The target is a deazaflavin-dependent oxidoreductase of the nitroreductase family, from Micrococcales; the sequence shown may be one domain of it. The binder is a nanobody, and residues in both chains are numbered sequentially as shown.

Target sequence: MTETDDEVVAAFRAGRTPPGMHADRLLLLTTTGRRSGDRHTSPLMRLPLPDADHVVASANASPRHPQWFRNLQVDPLVHVEVLGEEYDAVAQVLTHDEHDSAWDWILQFAPFFAEHQAGVDRTIPVVRLDRARPGEPAQGAR

Starting nanobody sequence: QVQLQESGGGLVQPGGSLRLSCAASGTIPLGLILGWYRQAPGKERELVASIDLSGNTFYAESVEGRFTISRDNVKNTLYLQMNSLKPEDTAMYYCRDEQSGSWGQGTQVTVSS

Backbone model:
């Protein structure tokens, strides 16, 4: 599984969209490890809502949050690679009405997330990736 | 362009088993999230099971404990092992690559009493 993630990351960075992946729906998220400070890159489904790219911390309806989500809760400064561009972002974990509004949009795009949410006790987080200015420290808000 | 092709459907008695396969072209694994869906006559297509690159699985309540989804990332193949089949499992079964939105052509499963 980890080797497969590395293969997807390498292919995308080399300008080769993996055969089973729609290029404009792929996002590479690089987070910083909580203890080591090591960078970790995860290939995720890109959800390009009108205001920003979003990602969903479902891990296919796992009962626990994925590691990349736990990393960005500690250090919200992340790096984003999508088709045709890359940028630094401040990750914003959506709550309340913002979460619900984004979730409704996401379900139109990827309705399988409704079944994921029904299958777990945790609220599946939605993360908005707000573009950061170069060198800007993470401060929890735009 | 990825083509998805299902196989393994057929006619089976209640309590029987079938194994569905979904193959894709290419040397890189199928997408981030793969799913099996089914559609019975007159009903909407519904998610049955899904699996991600890490092997995390999800099952609809109606099939949990009876169906097993798996993927072979070397062969670029998705599987659905279906045990203890019931008449209500009768449907056209489709694989889907959730990242690309691509569908397979479908394979019929018929469980006759």
């Amino acid at each position: 599984m980890t080797e497969t993630d590395d293969e997807v990351v390498a292919a995308f960075r080399a300008g080769r969209t993996p055969p089973g992946m729609h290029a404009d729906r792929l996002l590479l998220l690089t987070t910083t490890g909580r203890r080591s400070g090591d960078r970790h890159t995860s290939p995720l489904m890109r959800l390009p809502l009108p205001d920003a790219d979003h990602v969903v911390a479902s891990a296919n309806a796992s009962p626990r949050h994925p590691q990349w989500f736990r990393n960005l809760q500690v250090d919200p400064l992340v790096h984003v690679e999508v088709l045709g561009e890359e940028y630094d972002a401040v990750a914003q974990v959506l709550t309340h009405d913002e979460h619900d509004s984004a979730w409704d949009w996401i379900l139109q795009f990827a309705p399988f997330f409704a079944e994921h949410q029904a299958g777990v006790d945790r609220t599946i987080p939605v993360v908005r990736l707000d573009r950061a200015r170069p060198g800007e420290p993470a401060q929890g808000a735009r | 362009q990825v083509q998805l092709q299902e196989s393994g459907g057929g006619l089976v008695q209640p309590g029987g088993s079938l194994r569905l396969s979904c193959a894709a072209s290419g040397t890189i694994p199928l997408g981030l999230i793969l799913g099996w869906y089914r559609q019975a006559p007159g009903k909407e297509r519904e998610l049955v099971a899904s699996i991600d690159l890490s092997g995390n699985t999800f099952y609809a309540e109606s099939v949990e404990g009876r169906f097993t989804i798996s993927r072979d990332n070397v062969k670029n193949t998705l599987y659905l092992q279906m045990n203890s089949l019931k008449p209500e499992d009768t449907a056209m079964y489709y694989c889907r690559d959730e990242q690309s939105g691509s569908w397979g052509q479908g394979t019929q499963v018929t469980v006759s009493s």

Everything said here about structure and binding was computed by models, and none of it was measured in a laboratory.

The first variant carried Ser54Thr, a substitution in CDR2, the nanobody's second binding loop. The model ranked it about level with the parent sequence, which therefore stayed as it was. Neither version settled into a pose the model trusted, so no contacts can be compared. Threonine keeps serine's hydroxyl and adds only a methyl group, and so small a change may simply have offered the target little that was new.

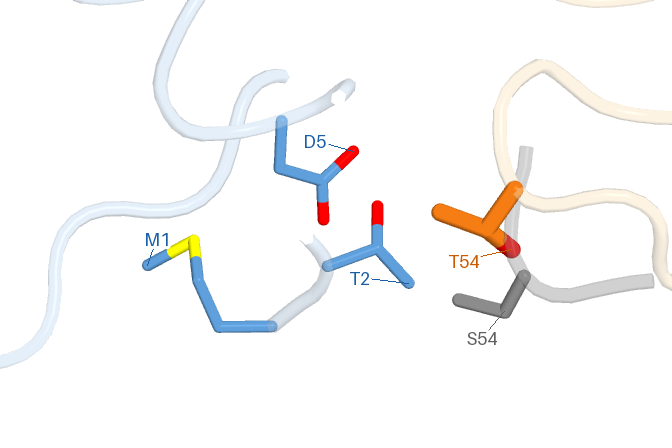
Close-up of Ser54Thr, with the old side chain in gray, the new one in orange and the target's Met1, Thr2 and Asp5 in blue. These views use one predicted model apiece and draw its polar contacts as dashes; the text follows the consensus of the predictions, so the two can differ.

Next came Gln99Phe in CDR3, the third binding loop, replacing a polar side chain with an aromatic one. Its predicted binding was essentially unchanged, and the parent sequence was kept. The parent still had no trusted pose. In the variant, Phe99 rested against the target's Arg25, Leu26 and Met45, and its backbone hydrogen-bonded to Arg25. Phenylalanine suits greasy neighbors such as leucine and methionine, yet these contacts brought no predicted gain, and the models don't show why.

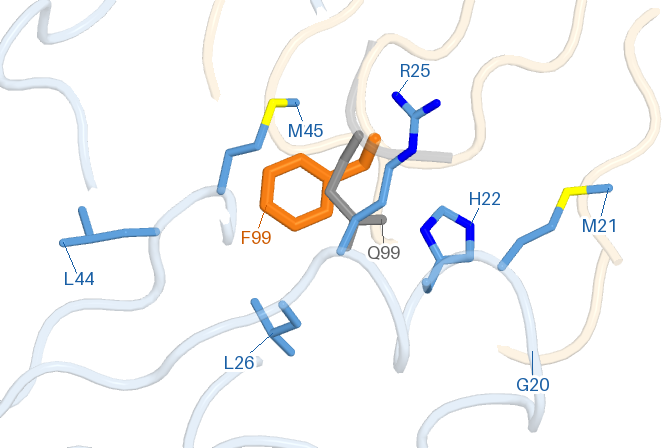
Close-up of Gln99Phe beside the target's Arg25, Leu26 and Met45.

Ile33His placed a polar ring in CDR1, the first binding loop, where there had been a purely hydrophobic side chain. This variant ranked worse, so Ile33 was retained. With no reliable pose before or after, there were no contacts to account for the predicted loss. One possible reason is that histidine is more polar than isoleucine and less at ease in greasy surroundings.

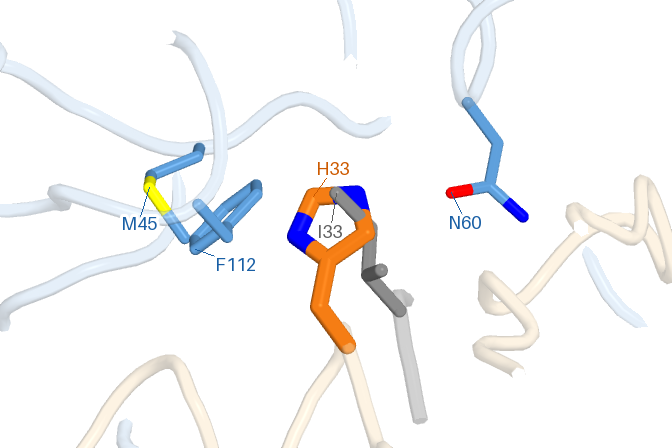
Close-up of Ile33His, drawn with the target's Met45, Asn60 and Phe112.

In CDR3, Asp97Tyr exchanged a small, negatively charged side chain for a large aromatic one. The model judged the variant less likely to bind than the parent sequence, and aspartate stayed. Again neither structure was dependable enough to compare contacts. The substitution removed a charge and added bulk at the same time, so even a tentative explanation can't separate the two.

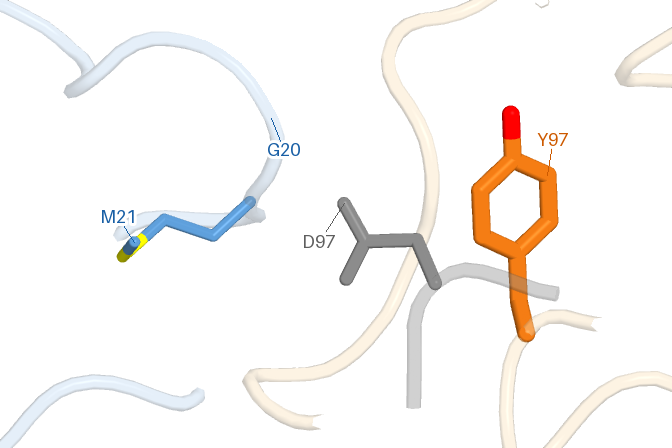
Close-up of Asp97Tyr, drawn with the target's Gly20 and Met21.

Position 99 was then tried with a different hydrophobic residue, Gln99Ile, which is branched rather than aromatic. It made no real difference to the ranking, and the parent sequence went forward unaltered. No trusted pose appeared on either side of the comparison. On this parent, then, neither an aromatic nor an aliphatic side chain at position 99 moved the prediction, and the contacts can't say why.

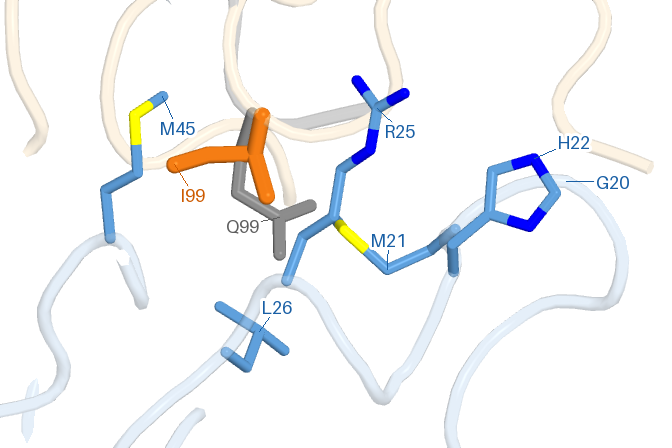
Close-up of Gln99Ile, drawn with the target's Met21, His22, Arg25 and Leu26.

Leu32Trp enlarged a hydrophobic side chain in CDR1. The result was a predicted loss, and Leu32 was kept. Both residues are greasy, so a change in polarity is an unlikely cause; tryptophan's much greater size may have been the difficulty. That remains a guess, because neither sequence had a pose firm enough to show what surrounded the residue.

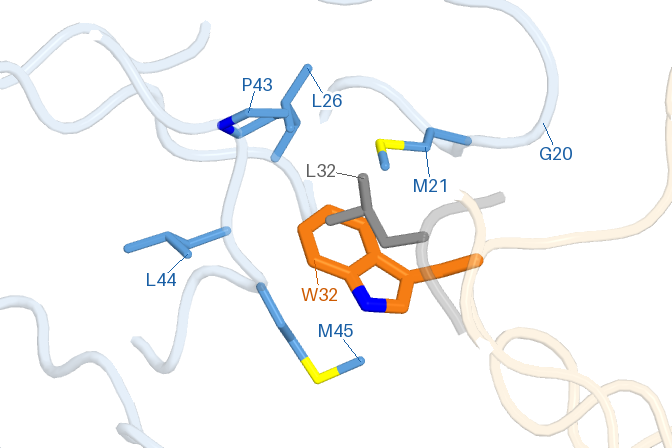
Close-up of Leu32Trp, drawn with the target's Met21, Leu26 and Leu44.

Ser54Arg returned to CDR2, this time with a long, positively charged side chain. It ranked better than the parent sequence and became the new parent. Where Ser54 had shown no dependable contacts, Arg54 lay against the target's Thr2 and Asp5 and formed a salt bridge with Asp5. Opposite charges attract, and arginine has a reach that serine and threonine lack, which probably explains the predicted improvement.

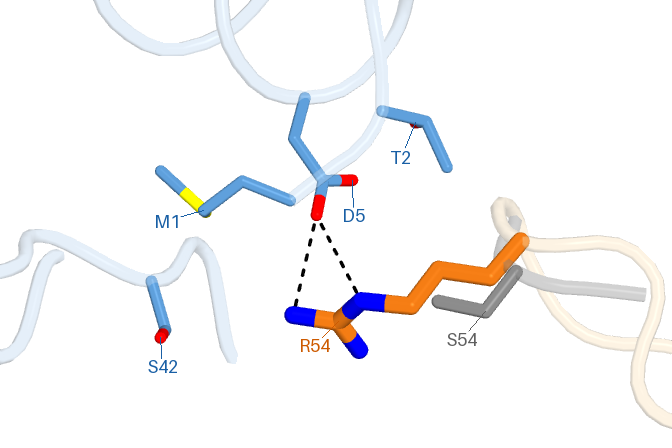
Close-up of Ser54Arg beside the target's Met1, Thr2 and Asp5.

With Arg54 in place, Gln99Phe was tested again. This time the variant ranked worse, and the parent sequence kept its glutamine. In the parent, the side chain of Gln99 hydrogen-bonded to the backbones of the target's Met21 and Arg25 and rested against both residues, while its own backbone also bonded to Arg25. With Phe99, the model no longer produced a trusted pose. Phenylalanine has no polar group in its side chain with which to replace those hydrogen bonds, a likely part of the loss.

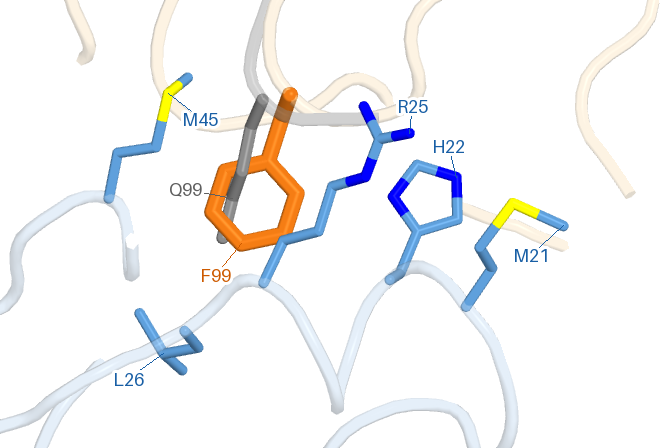
Close-up of Gln99Phe in the Arg54 parent, drawn with the target's Met21, His22 and Arg25.

Asn56Arg lengthened another CDR2 side chain and gave it a positive charge. The model ranked this variant far better, and it became the parent sequence. Before the substitution, the contact here was a hydrogen bond from the backbone of residue 56 to the target's Asn60. That bond survived, and Arg56 additionally lay against Ala59. Arginine's longer side chain may help by covering more of the target, but one added contact seems too little to explain so large a predicted gain.

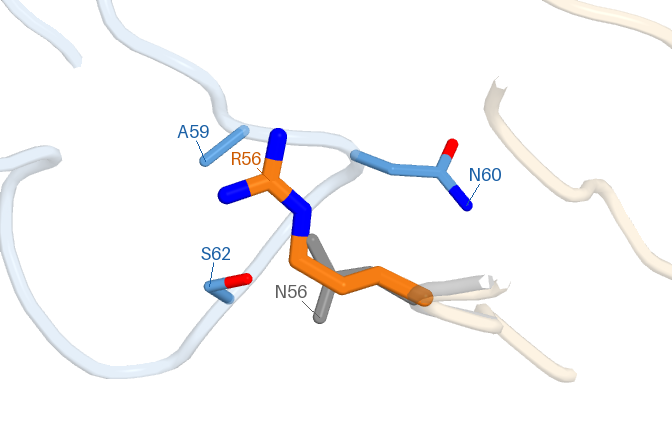
Close-up of Asn56Arg beside the target's Ala59, Asn60 and Ser62.

Ser50Asn, also in CDR2, swapped one small polar residue for a slightly larger one. It brought a further predicted gain and was carried forward. Ser50 had used its backbone to hydrogen-bond with the target's Asn60, and its side chain to bond with both Asn60 and His116. Asn50 kept the backbone bond and the one to His116, but not the side-chain bond to Asn60. Elsewhere, the nanobody's Leu47 came to rest on the target's Phe112. That extra hydrophobic contact may have outweighed the lost hydrogen bond.

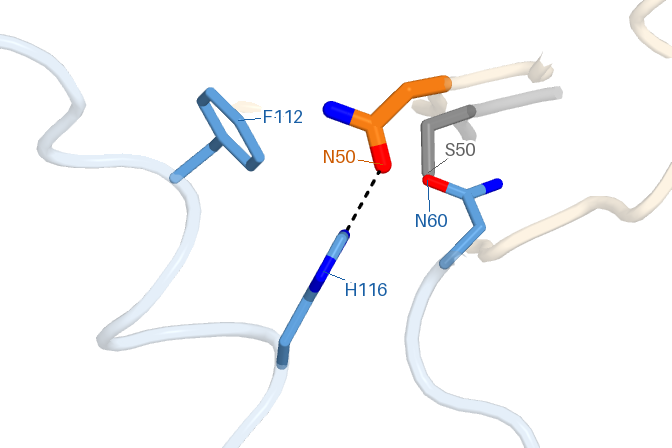
Close-up of Ser50Asn beside the target's Asn60, Phe112 and His116.

Gln99Phe was now made in the parent carrying Asn50, Arg54 and Arg56. It ranked far worse, so Gln99 remained. The glutamine side chain had been hydrogen-bonded to the backbones of the target's Met21 and Arg25, and had lain against His22 and Arg25. Phe99 instead covered Met21, Arg25, Leu26 and Met45. Two other bonds disappeared: one between the backbones of the nanobody's Gly31 and the target's Gly20, and one from Asp97 to His22. The added hydrophobic contact apparently did not repay the lost hydrogen bonds.

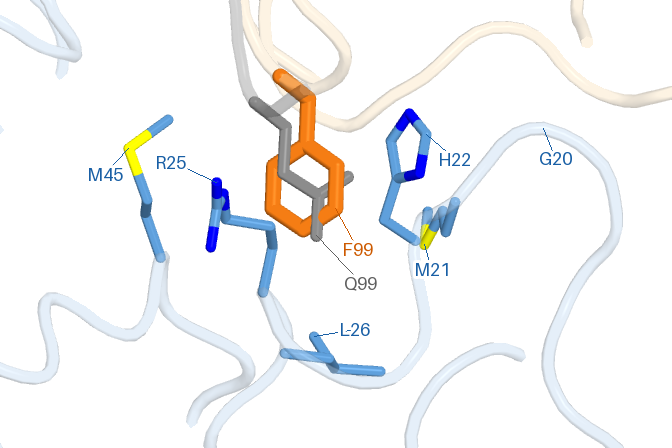
Close-up of Gln99Phe in the parent with Asn50, Arg54 and Arg56, drawn with the target's Met21, Arg25, Leu26 and Met45.

Leu32Asn put a polar side chain into CDR1 in place of a hydrophobic one. By the model, the variant was far less likely to bind, and the parent sequence stood. Leu32 had nestled against the target's Met21, Leu26 and Leu44, a thoroughly greasy group. Asn32 made only glancing contact with Gly20, Met21 and Pro43, and the backbone bond from Asn50 to the target's Asn60 was also lost. A polar amide is probably a poor match for those hydrophobic neighbors.

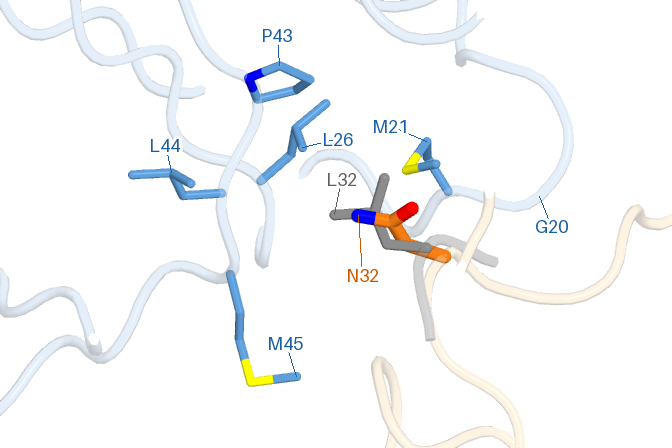
Close-up of Leu32Asn beside the target's Met21, Leu26, Pro43 and Leu44.

At the end of CDR2, Phe58Leu traded an aromatic ring for a smaller aliphatic side chain. The variant ranked worse, and Phe58 was kept. Both residues touched the same three target residues, Ala61, Glu115 and His116. Nearby, the nanobody's Leu53 gained contact with Val8, while Arg54 lost its contact with Thr2. Leucine is smaller and lacks the flat ring, so it may fill this spot less well even with the same neighbors.

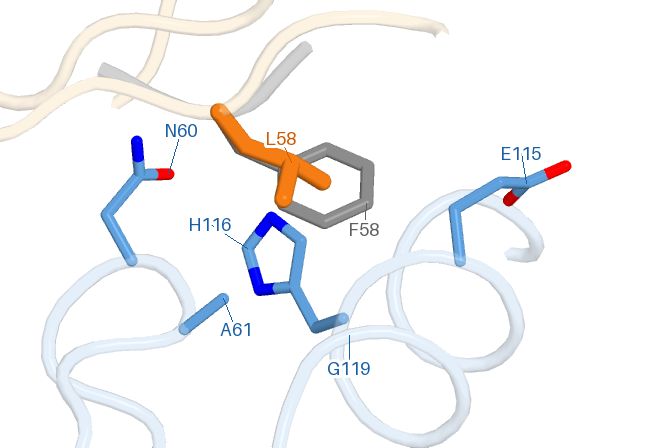
Close-up of Phe58Leu beside the target's Ala61, Glu115 and His116.

Arg96Glu reversed the charge of a residue in CDR3. The outcome was a predicted loss, leaving the parent sequence in place. Arg96 had only brushed the target's Phe109, Pro111 and Phe112, and Glu96 held no steady contact at all. Among other residues, Leu32 gained contact with Pro43, but Pro29 came away from Pro18, Leu47 from Phe112 and Gln99 from His22. Glutamate is shorter than arginine and negatively charged, so it may be less able to lie along this largely aromatic patch.

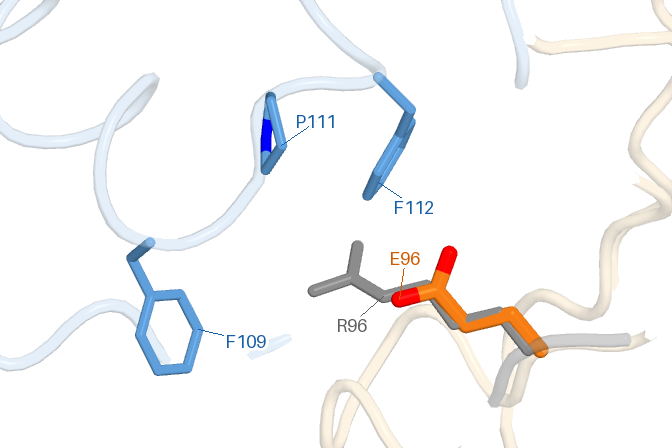
Close-up of Arg96Glu beside the target's Phe109, Pro111 and Phe112.

Ile51Glu introduced a negative charge at a hydrophobic position in CDR2. It ranked far worse, and isoleucine was retained. Ile51 had scarcely met the target, with just a light touch on Asn60, yet the variant had no trusted pose at all. Lost direct contact therefore explains little. A charged side chain may instead have disturbed the nanobody's own loop, though the models don't establish this.

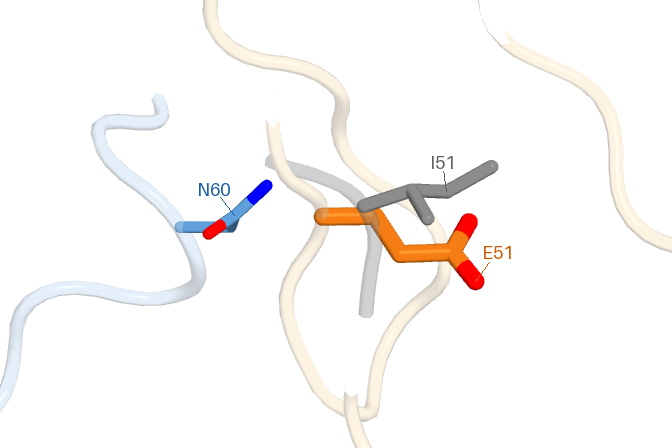
Close-up of Ile51Glu laid onto the earlier design's pose, with the target's Asn60.

Leu32Lys tested a long, positively charged side chain in CDR1. The model predicted a large loss, and the parent sequence was left unchanged. Lys32 still lay against the target's Met21 but gave up Leu26 and Leu44. The backbone bond to Gly20 passed from Gly31 to Lys32, Pro29 lost its contact with Pro18, and Asn50 lost its backbone bond to Asn60. Lysine's charge is likely to be unwelcome among such hydrophobic side chains.

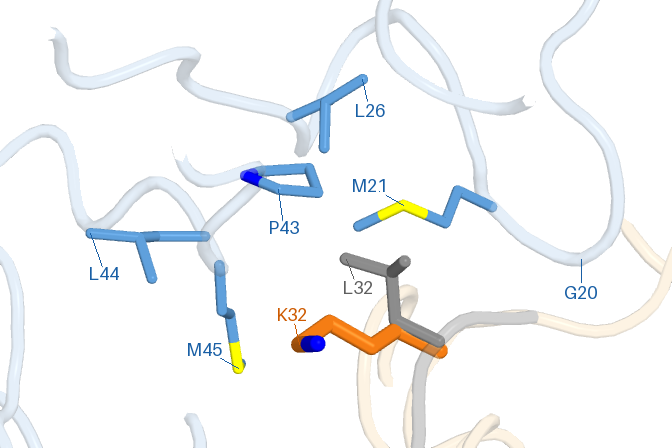
Close-up of Leu32Lys beside the target's Met21, Leu26 and Leu44.

The best design overall was thus the parent carrying Ser50Asn/Ser54Arg/Asn56Arg, which ranked far better than the starting sequence and had a confidently predicted interface.

Final nanobody sequence: QVQLQESGGGLVQPGGSLRLSCAASGTIPLGLILGWYRQAPGKERELVANIDLRGRTFYAESVEGRFTISRDNVKNTLYLQMNSLKPEDTAMYYCRDEQSGSWGQGTQVTVSS

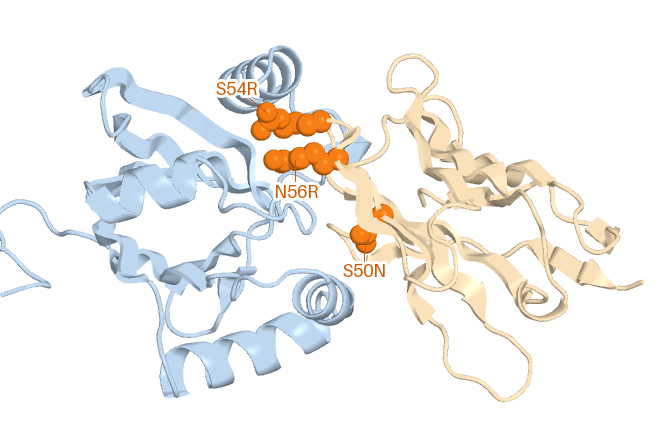
The whole final complex, with the target in pale blue, the nanobody in pale orange and the side chains that differ from the start as orange spheres.

The predictions favor a nanobody that meets this target with all three loops. In CDR1, position 32 calls for a medium-sized hydrophobic side chain against Met21, Leu26 and Leu44: asparagine and lysine fared far worse there, and tryptophan also ranked worse, though without a pose to show why. Ile33, which lay against Phe112 in the final model, was preferred to histidine.

In CDR2, arginine was favored at positions 54 and 56, and asparagine at 50, where it bonded to His116. The reason for Arg54 is less settled than it first appeared, since the final model showed it against Met1 and Thr2 without the salt bridge to Asp5. Position 58 favored an aromatic ring beside Ala61, Glu115 and His116, and position 51 is best kept free of negative charge.

In CDR3, Gln99 mattered once the pose was established, because its side chain bonded to the backbones of Met21 and Arg25; phenylalanine touched more greasy surface but lost those bonds. Asp97, bonded to His22 in the final model, was preferred to tyrosine, and Arg96 to glutamate. The broader lesson is to match hydrophobic side chains to the greasy patch, keep the polar contacts around it, and not assume that more hydrophobic contact means better predicted binding.